A nanobody against a RelE/ParE family toxin

The nanobody covers a stretch of strands on an Azospirillaceae type II toxin-antitoxin system toxin of the RelE/ParE family, along with nearby loops and the start of a helix. This surface mixes charged and hydrophobic side chains. All structures here, and all shifts in binding, come from computation and not from experiment.

The toxin: MEVIFAPAAIADLIAIRNYIGHFNPAAARRMALRLRSATQSLADLPDRGRLRRDGARELVAVHPYVIVYDVTPPRVTILRVWHGAQNRP

The starting nanobody: QVQLVESGGGLVQPGGSLRLSCAASGFTSGILYMGWYRQAPGKQRELVARFFSNGTTDYADSVKGRFTISGDNAKNTVYLQMNSLKPEDTAVYYCNARRDSPRNPYSFDDYWGQGTQVTVSS

This is the structural model for those sequences.
Amino acid sequence: MEVIFAPAAIADLIAIRNYIGHFNPAAARRMALRLRSATQSLADLPDRGRLRRDGARELVAVHPYVIVYDVTPPRVTILRVWHGAQNRP
Amino acid sequence: QVQLVESGGGLVQPGGSLRLSCAASGFTSGILYMGWYRQAPGKQRELVARFFSNGTTDYADSVKGRFTISGDNAKNTVYLQMNSLKPEDTAVYYCNARRDSPRNPYSFDDYWGQGTQVTVSS
């Protein structure tokens, strides 16, 4: 399955990288690689994240971030990357 | 809330063209994408095309090269140009919008139009 990123998810990833990068540029790069690896895994494992009440899925593999996505074959669309949000539907 | 008004469905012969439109009104801040789904009798609703807030587009493989989604951000409107229509395209076409929920920033709201029938038959 193809993995694509919504504009809001790209903005989230940029904000995460900038935030961490102010404190530790190497940690920012490592986090970016971990997020990339987790999102790419959804190409083969689209049901890996739990189903949300709003019909999207969420994957918590990269603490403290939550990858929020939908599955519309043949694509997985990354919608948002949120910090460990607890207000789940 | 977001209200979706769609138009442009109808009956057309194979090889013909139709143009659907969908206008969003109400509180439209935070819309992530607008798009079109379709549902044929006895089948599940399937994605046709999406138009994201930055102009990026997404298509089902079955419509690539035949259908074009476009948007007018000033009017909060998306259009689906459907060319080279086939009997397999016969379905009810639903406009859809998804946005960040204004009550809870970690959830989404989905909005749906009433549907417009597209029939491709000789």
């Amino acid at each position: 399955m193809e993995v694509i990123f919504a504009p809001a998810a790209i903005a989230d990833l940029i904000a995460i990288r900038n935030y961490i990068g102010h404190f530790n540029p190497a940690a920012a790069r490592r986090m970016a690689l971990r997020l990339r690896s987790a999102t790419q895994s959804l190409a083969d494992l689209p049901d890996r994240g739990r189903l949300r009440r709003d019909g999207a899925r969420e994957l918590v593999a990269v603490h403290p971030y939550v990858i929020v996505y939908d599955v519309t074959p043949p694509r997985v669309t990354i919608l948002r990357v949120w910090h460990g949000a607890q207000n789940r539907p | 809330q977001v209200q979706l008004v769609e138009s442009g469905g109808g009956l057309v012969q194979p090889g013909g063209s139709l143009r659907l439109s969908c206008a969003a009104s109400g509180f439209t801040s935070g819309i992530l994408y607008m798009g079109w789904y379709r549902q044929a009798p006895g089948k599940q609703r399937e994605l046709v095309a999406r138009f994201f807030s930055n102009g990026t587009t997404d298509y089902a493989d079955s419509v690539k090269g035949r259908f074009t989604i476009s948007g007018d951000n000033a009017k909060n409107t998306v259009y689906l140009q459907m060319n080279s229509l086939k009997p397999e395209d016969t379905a009810v076409y639903y406009c859809n919008a998804r946005r960040d929920s204004p009550r809870n920033p970690y959830s989404f709201d989905d909005y749906w139009g009433q549907g417009t029938q597209v029939t491709v038959s000789s």

Numbering runs sequentially along each chain, with no antibody scheme. Every change is in the nanobody, and each mutant is compared with the parent, the best design so far.

What does R50E+Y106R do? In CDR2, R50 forms a salt bridge with toxin D70 and hydrogen bonds with toxin T72 and T77. In CDR3, Y106 rests on toxin W82 and N87, and its backbone bonds to toxin R52. The predicted effect is strongly negative, and the mutant cannot be placed reliably. Glutamate facing the acidic D70 is a plausible cause.

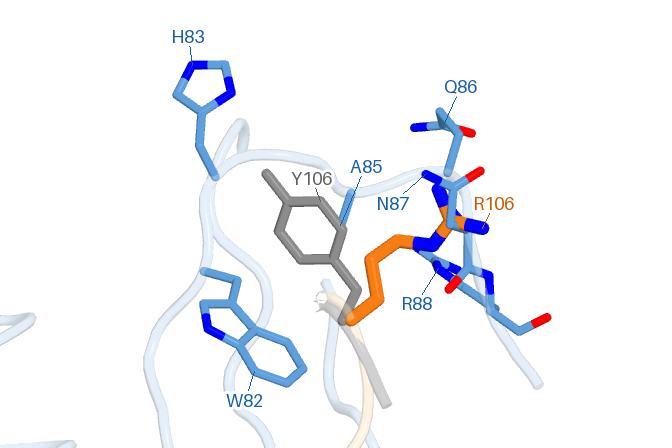
Y106R near toxin W82, H83 and N87, overlaid on the parent's pose, with the old side chain gray, the new one orange and toxin residues blue. Throughout, dashed lines are the polar contacts of just the one model drawn; some don't hold up in repeat predictions, and the text doesn't count them.

How does Y59W+Y106S+F108G fare? Besides Y106, it replaces Y59, whose backbone bonds to toxin R75, and F108, which lies against toxin D54, A56, V68, L79, R80 and W82. It is expected to hurt badly. No dependable pose emerges, probably because removing two rings strips away much hydrophobic contact.

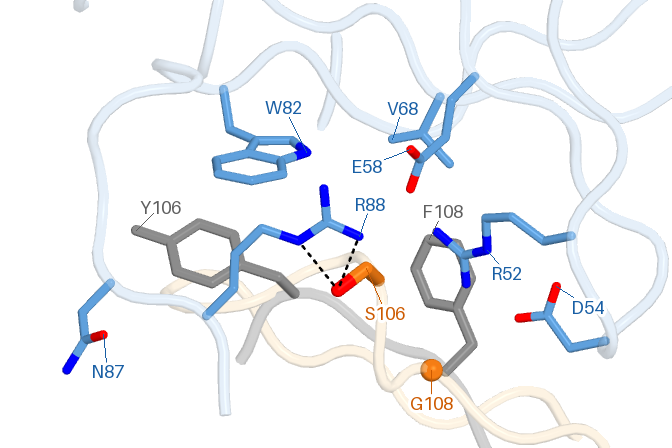
F108G and Y106S near toxin D54, V68, W82 and N87.

What about N54F+D58R in CDR2? Nanobody N54 touches toxin P7, and nanobody D58 pairs with toxin R75. The predicted effect is negative, with the pose uncertain. Arginine facing arginine may turn attraction into repulsion.

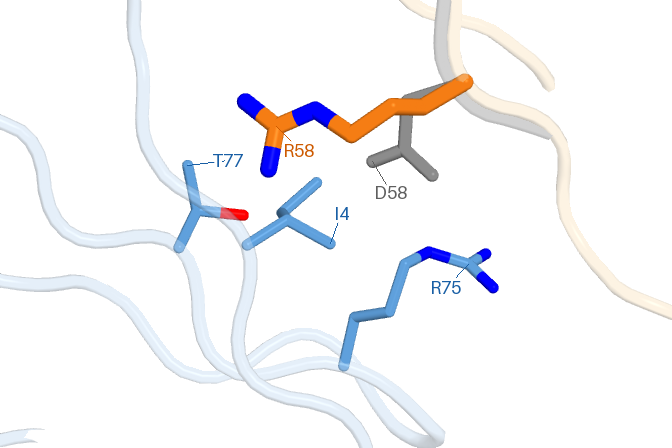
D58R near toxin I4, R75 and T77, overlaid on the parent's pose.

What happens with R50S+Y106R? It again replaces the partners of toxin D70 and W82, now with a neutral residue at 50. It is expected to hurt greatly and yields no trustworthy pose. Losing R50's reach and charge may matter even without repulsion, though the shared Y106R prevents a clean attribution.

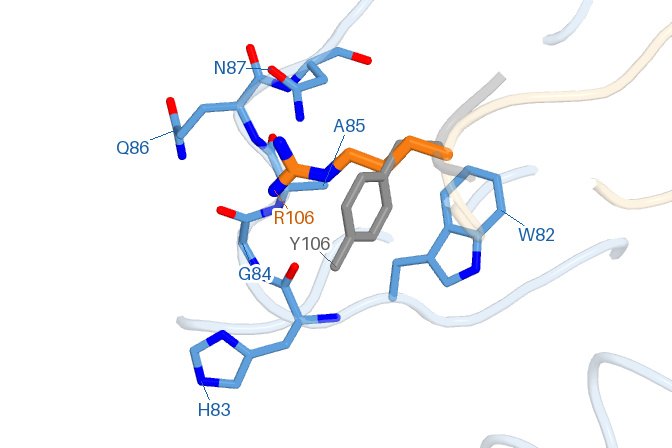
Y106R near toxin W82, H83 and Q86, overlaid on the parent's pose.

Where does L32I+N104R+Y106D lead? L32 in CDR1 grazes toxin A8, N104 has no lasting contact, and Y106 leans on toxin W82. The predicted effect is negative, and the placement is unclear. A short, charged aspartate may cover the tryptophan poorly.

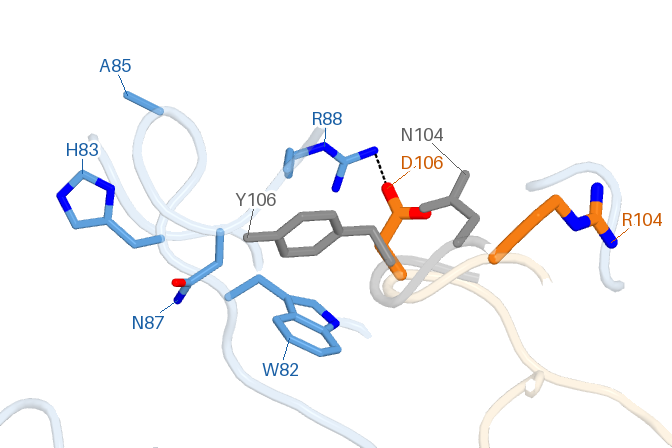
Y106D and N104R near toxin W82, H83 and N87.

How does R98S+Y106Q compare? R98 in CDR3 hydrogen bonds to the backbone of toxin D54, while Y106 meets toxin W82 and N87. A large negative effect is predicted, without a reliable pose. Serine is probably too short to preserve R98's bond, though glutamine may share the blame.

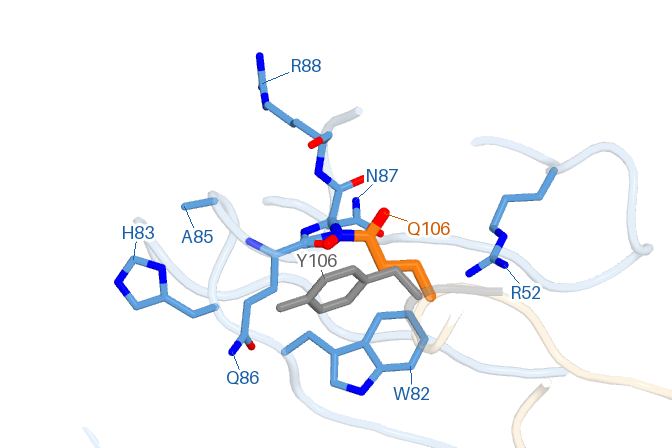
Y106Q near toxin R52, W82 and N87.

What comes of Y59Q+P105W+D110Y? Y59 bonds to toxin R75 through its backbone, P105 has no steady partner, and D110 brushes toxin D54. The combination is expected to hurt. Q59 keeps the backbone bond, W105 skims toxin N87 and P89, and Y110 still brushes toxin D54. Nanobody Y33 and R98 engage toxin D70, but R50 loses toxin T72 and D61 leaves toxin P74. The added bulk seems to buy little contact.

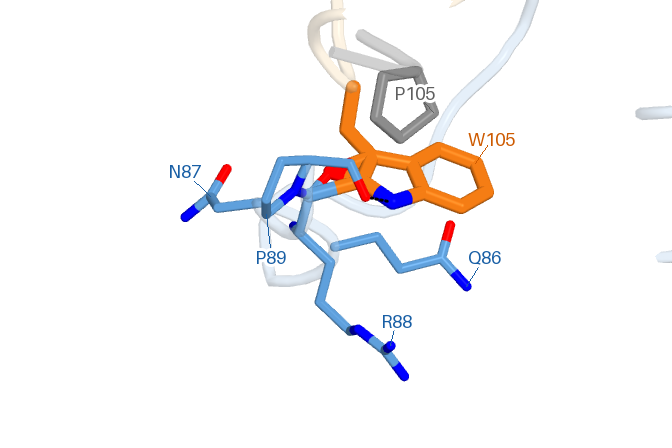
P105W near toxin Q86, N87 and P89.

And L32Q+Y106H? L32 only just reaches toxin A8, and Y106 spans toxin W82 and N87. The predicted effect is negative. Q32 lightly meets toxin A8, L79 and R80, and R98 gains a salt bridge to toxin D70. H106 keeps its backbone bond and toxin W82 but loses N87, so the smaller ring may cover too little.

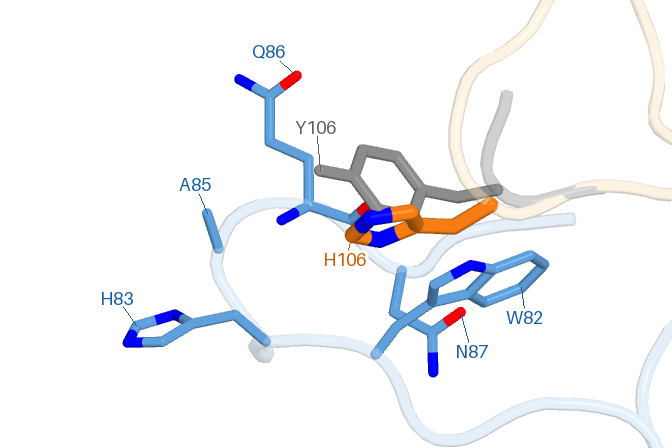
Y106H near toxin W82, H83 and N87.

What is the effect of F52Q+S107W? Nanobody F52 in CDR2 sits against toxin A6, P7 and T77, while S107 skims toxin R52, D54, W82 and P89. The pair is expected to hurt severely, and the pose is unresolved. Glutamine may suit that small nonpolar patch poorly, and tryptophan may crowd CDR3.

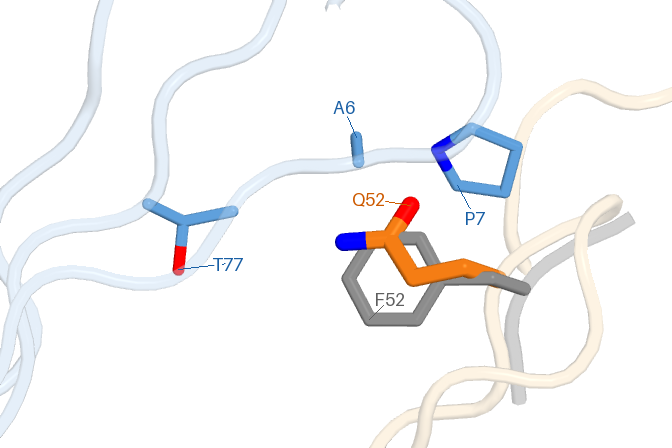
F52Q near toxin A6, P7 and T77, overlaid on the parent's pose.

How about R50G+N54D+D58L? These CDR2 positions contact toxin D70, P7 and R75, respectively. The predicted effect is strongly negative, with no credible placement. Removing both of the loop's salt bridges at once is a likely contributor.

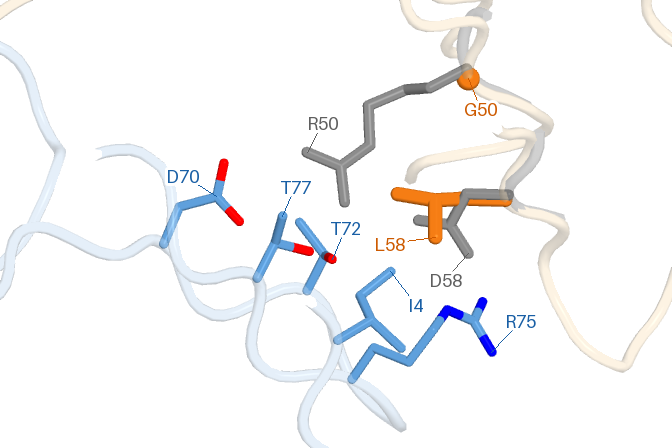
D58L and R50G near toxin D70, R75 and T77, overlaid on the parent's pose.

What does Y33N+F52W+Y106F bring? Y33 in CDR1 grazes toxin D70 and L79, nanobody F52 covers toxin P7, and Y106 lies on toxin W82. This mutant is expected to hurt, and its pose is doubtful. Two changes preserve aromatic character, but the old contacts cannot show which of the three is responsible.

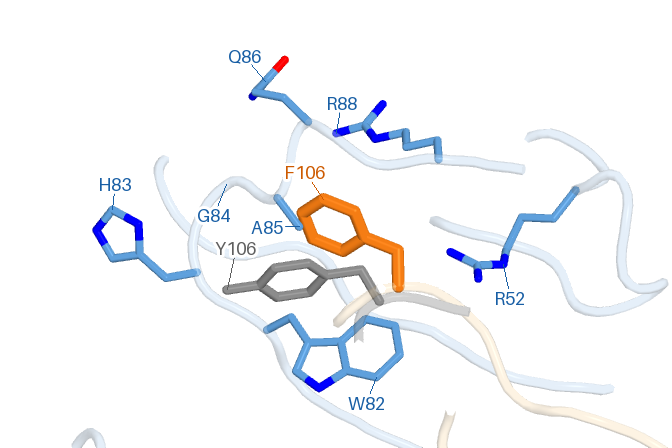
Y106F near toxin R52, W82 and H83, overlaid on the parent's pose.

What follows from N54E+D58P+R98K? The original residues meet toxin P7, R75 and the backbone of D54, in that order. The predicted effect is very negative, and no pose is convincing. Proline may distort the backbone beside nanobody Y59, and lysine may not reproduce arginine's hydrogen bonding.

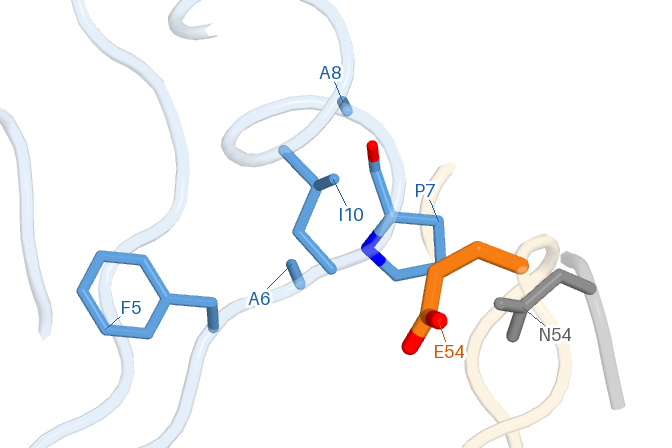
N54E near toxin A6, P7 and A8, overlaid on the parent's pose.

How does R50Y+N54S turn out? R50 reaches toxin D70, T72 and T77, and nanobody N54 adjoins toxin P7. It is expected to hurt a great deal, leaving the placement in doubt. Tyrosine supplies size without charge, so this polar site may prefer arginine specifically.

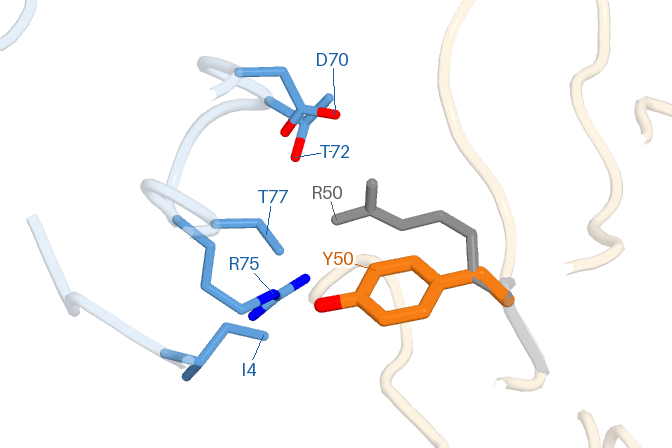
R50Y near toxin D70, T72 and T77, overlaid on the parent's pose.

What about D58S+Y106R? Nanobody D58 pairs with toxin R75, and Y106 rests on toxin W82 and N87. This mutant is expected to help and becomes the parent. S58 only brushes toxin I4 and R75. R106 keeps toxin R52 and W82 and adds a hydrogen bond to the backbone of toxin H83. Y33 settles onto toxin L79, while R50's bond to toxin T72 and D61's contact with toxin P74 disappear. Arginine can both lie along a ring and donate hydrogen bonds, which may explain the gain and suggests that the earlier Y106R mutants suffered from losing R50.

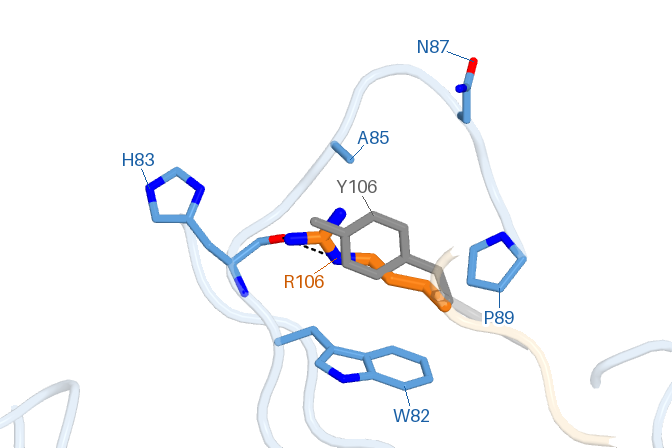
Y106R near toxin W82, H83 and N87.

What does R106Y+S107T+D110N do to this parent? R106 contacts toxin R52, W82 and H83, S107 skims toxin R52, D54 and W82, and D110 brushes toxin D54. The predicted effect is about neutral, so the parent stays. Y106 trades the H83 bond for one to toxin Q86 and touches toxin N87 and R88. T107 reaches toxin P89, N110 loses contact, and R98 gains toxin D70 and L79. Gains and losses may cancel.

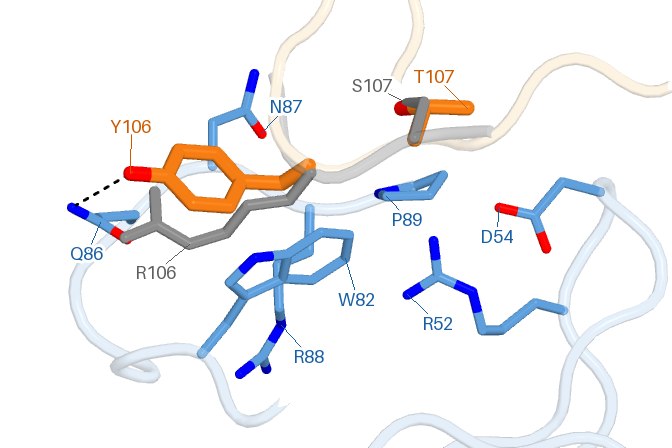
R106Y and S107T near toxin W82, Q86, N87 and P89.

How does F52Y+P105W+S107E fare? Nanobody F52 now covers toxin I4, A6, P7 and T77, P105 has no steady partner, and S107 lightly meets toxin R52, D54 and W82. The predicted effect is negative. W105 reaches toxin A85 and Q86, but E107 makes only glancing contact and Y52 loses toxin I4 and T77. Y33 also leaves toxin L79, and F108 leaves toxin A56. The added hydroxyl may disturb a close fit.

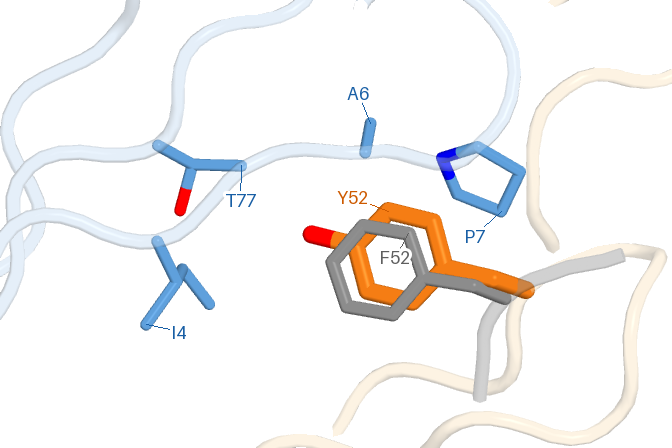
F52Y near toxin I4, A6, P7 and T77.

What happens with S58D+S107V+F108I? S58 grazes toxin I4 and R75, S107 makes only light contacts, and F108 fills the patch around toxin V68, L79 and W82. The combination is expected to help greatly and becomes the parent. Nanobody D58 regains its salt bridge to toxin R75, and V107 rests on toxin P89. I108 touches fewer residues but keeps toxin L79 and W82 and makes a backbone bond to toxin D54. L32 reaches toxin L79, L47 leaves toxin T72, and R98 takes over the toxin D70 salt bridge from R50, which now lies near the like-charged toxin R75. Branched side chains may seat CDR3 better, but no single change can be credited.

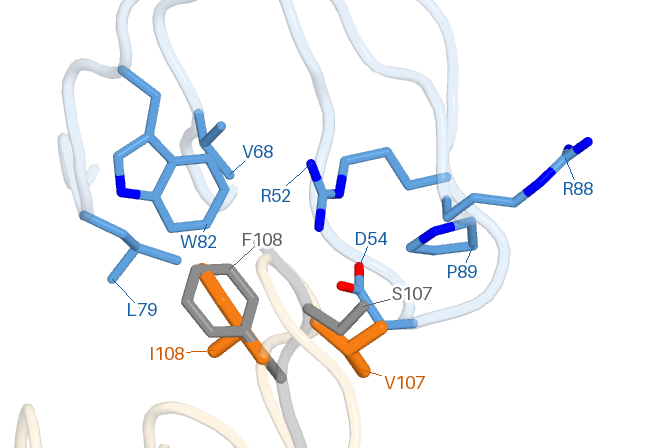
F108I and S107V near toxin D54, L79, W82 and P89.

And T28I+I31L in CDR1? Neither original residue keeps contact with the toxin. The predicted effect is positive, and both changes are carried forward. The new residues also stay clear, while Y33 and R50 settle against toxin T77 and R106 reaches toxin Q86. Direct contacts do not explain the gain, which may come through loop shape.

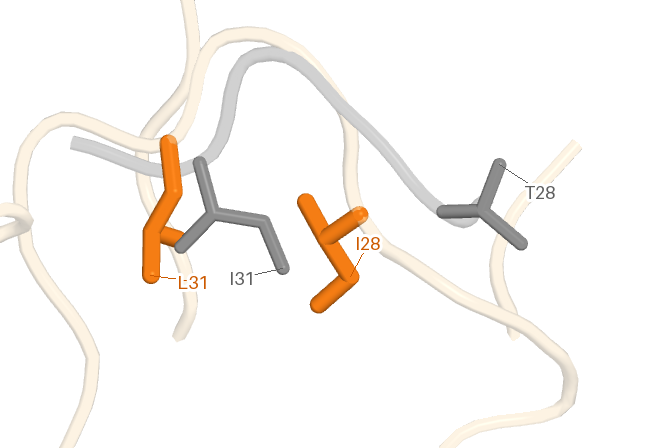
T28I and I31L, with the old binder overlaid on the new pose and no toxin residue close enough to draw.

The best design overall carries T28I+I31L+Y106R+S107V+F108I, with aspartate restored at 58. It is predicted to bind far better than the starting nanobody, and its interface is modelled with confidence.

The final nanobody: QVQLVESGGGLVQPGGSLRLSCAASGFISGLLYMGWYRQAPGKQRELVARFFSNGTTDYADSVKGRFTISGDNAKNTVYLQMNSLKPEDTAVYYCNARRDSPRNPRVIDDYWGQGTQVTVSS

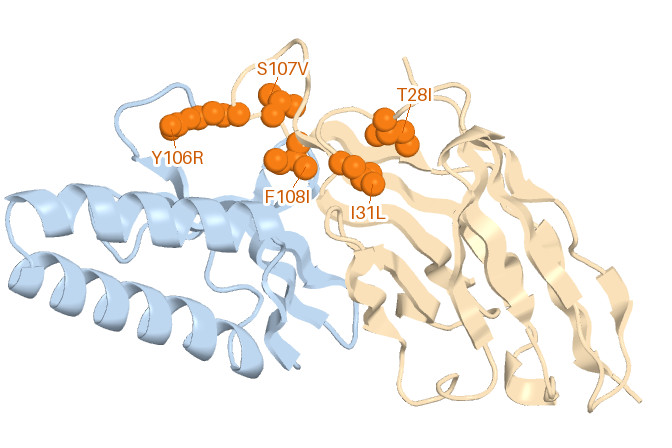
The final complex, with the toxin pale blue, the nanobody pale orange and side chains that differ from the start as orange spheres.

The predictions favor a nanobody that covers toxin L79 and W82 with hydrophobic side chains, led by I108 and supported at L79 by L32 and Y33. Nanobody position 106 suits arginine or tyrosine, both long enough to lie over toxin W82 and reach the following loop, and 107 suits a small branched residue. Phenylalanine at nanobody 52 fits toxin I4, A6, P7 and T77.

Around these, the favored polar contacts are nanobody R50 with toxin T77, R98 with toxin D70 and the D54 backbone, D100 with toxin R80, and D58 with toxin R75, although serine at 58 is tolerated. The predictions argue against replacing nanobody R50, F52 or R98, placing a positive charge at 58, shrinking 106 and 108 drastically, or adding tryptophan at 105 or 107. Since every mutant combines changes, these preferences remain inferences.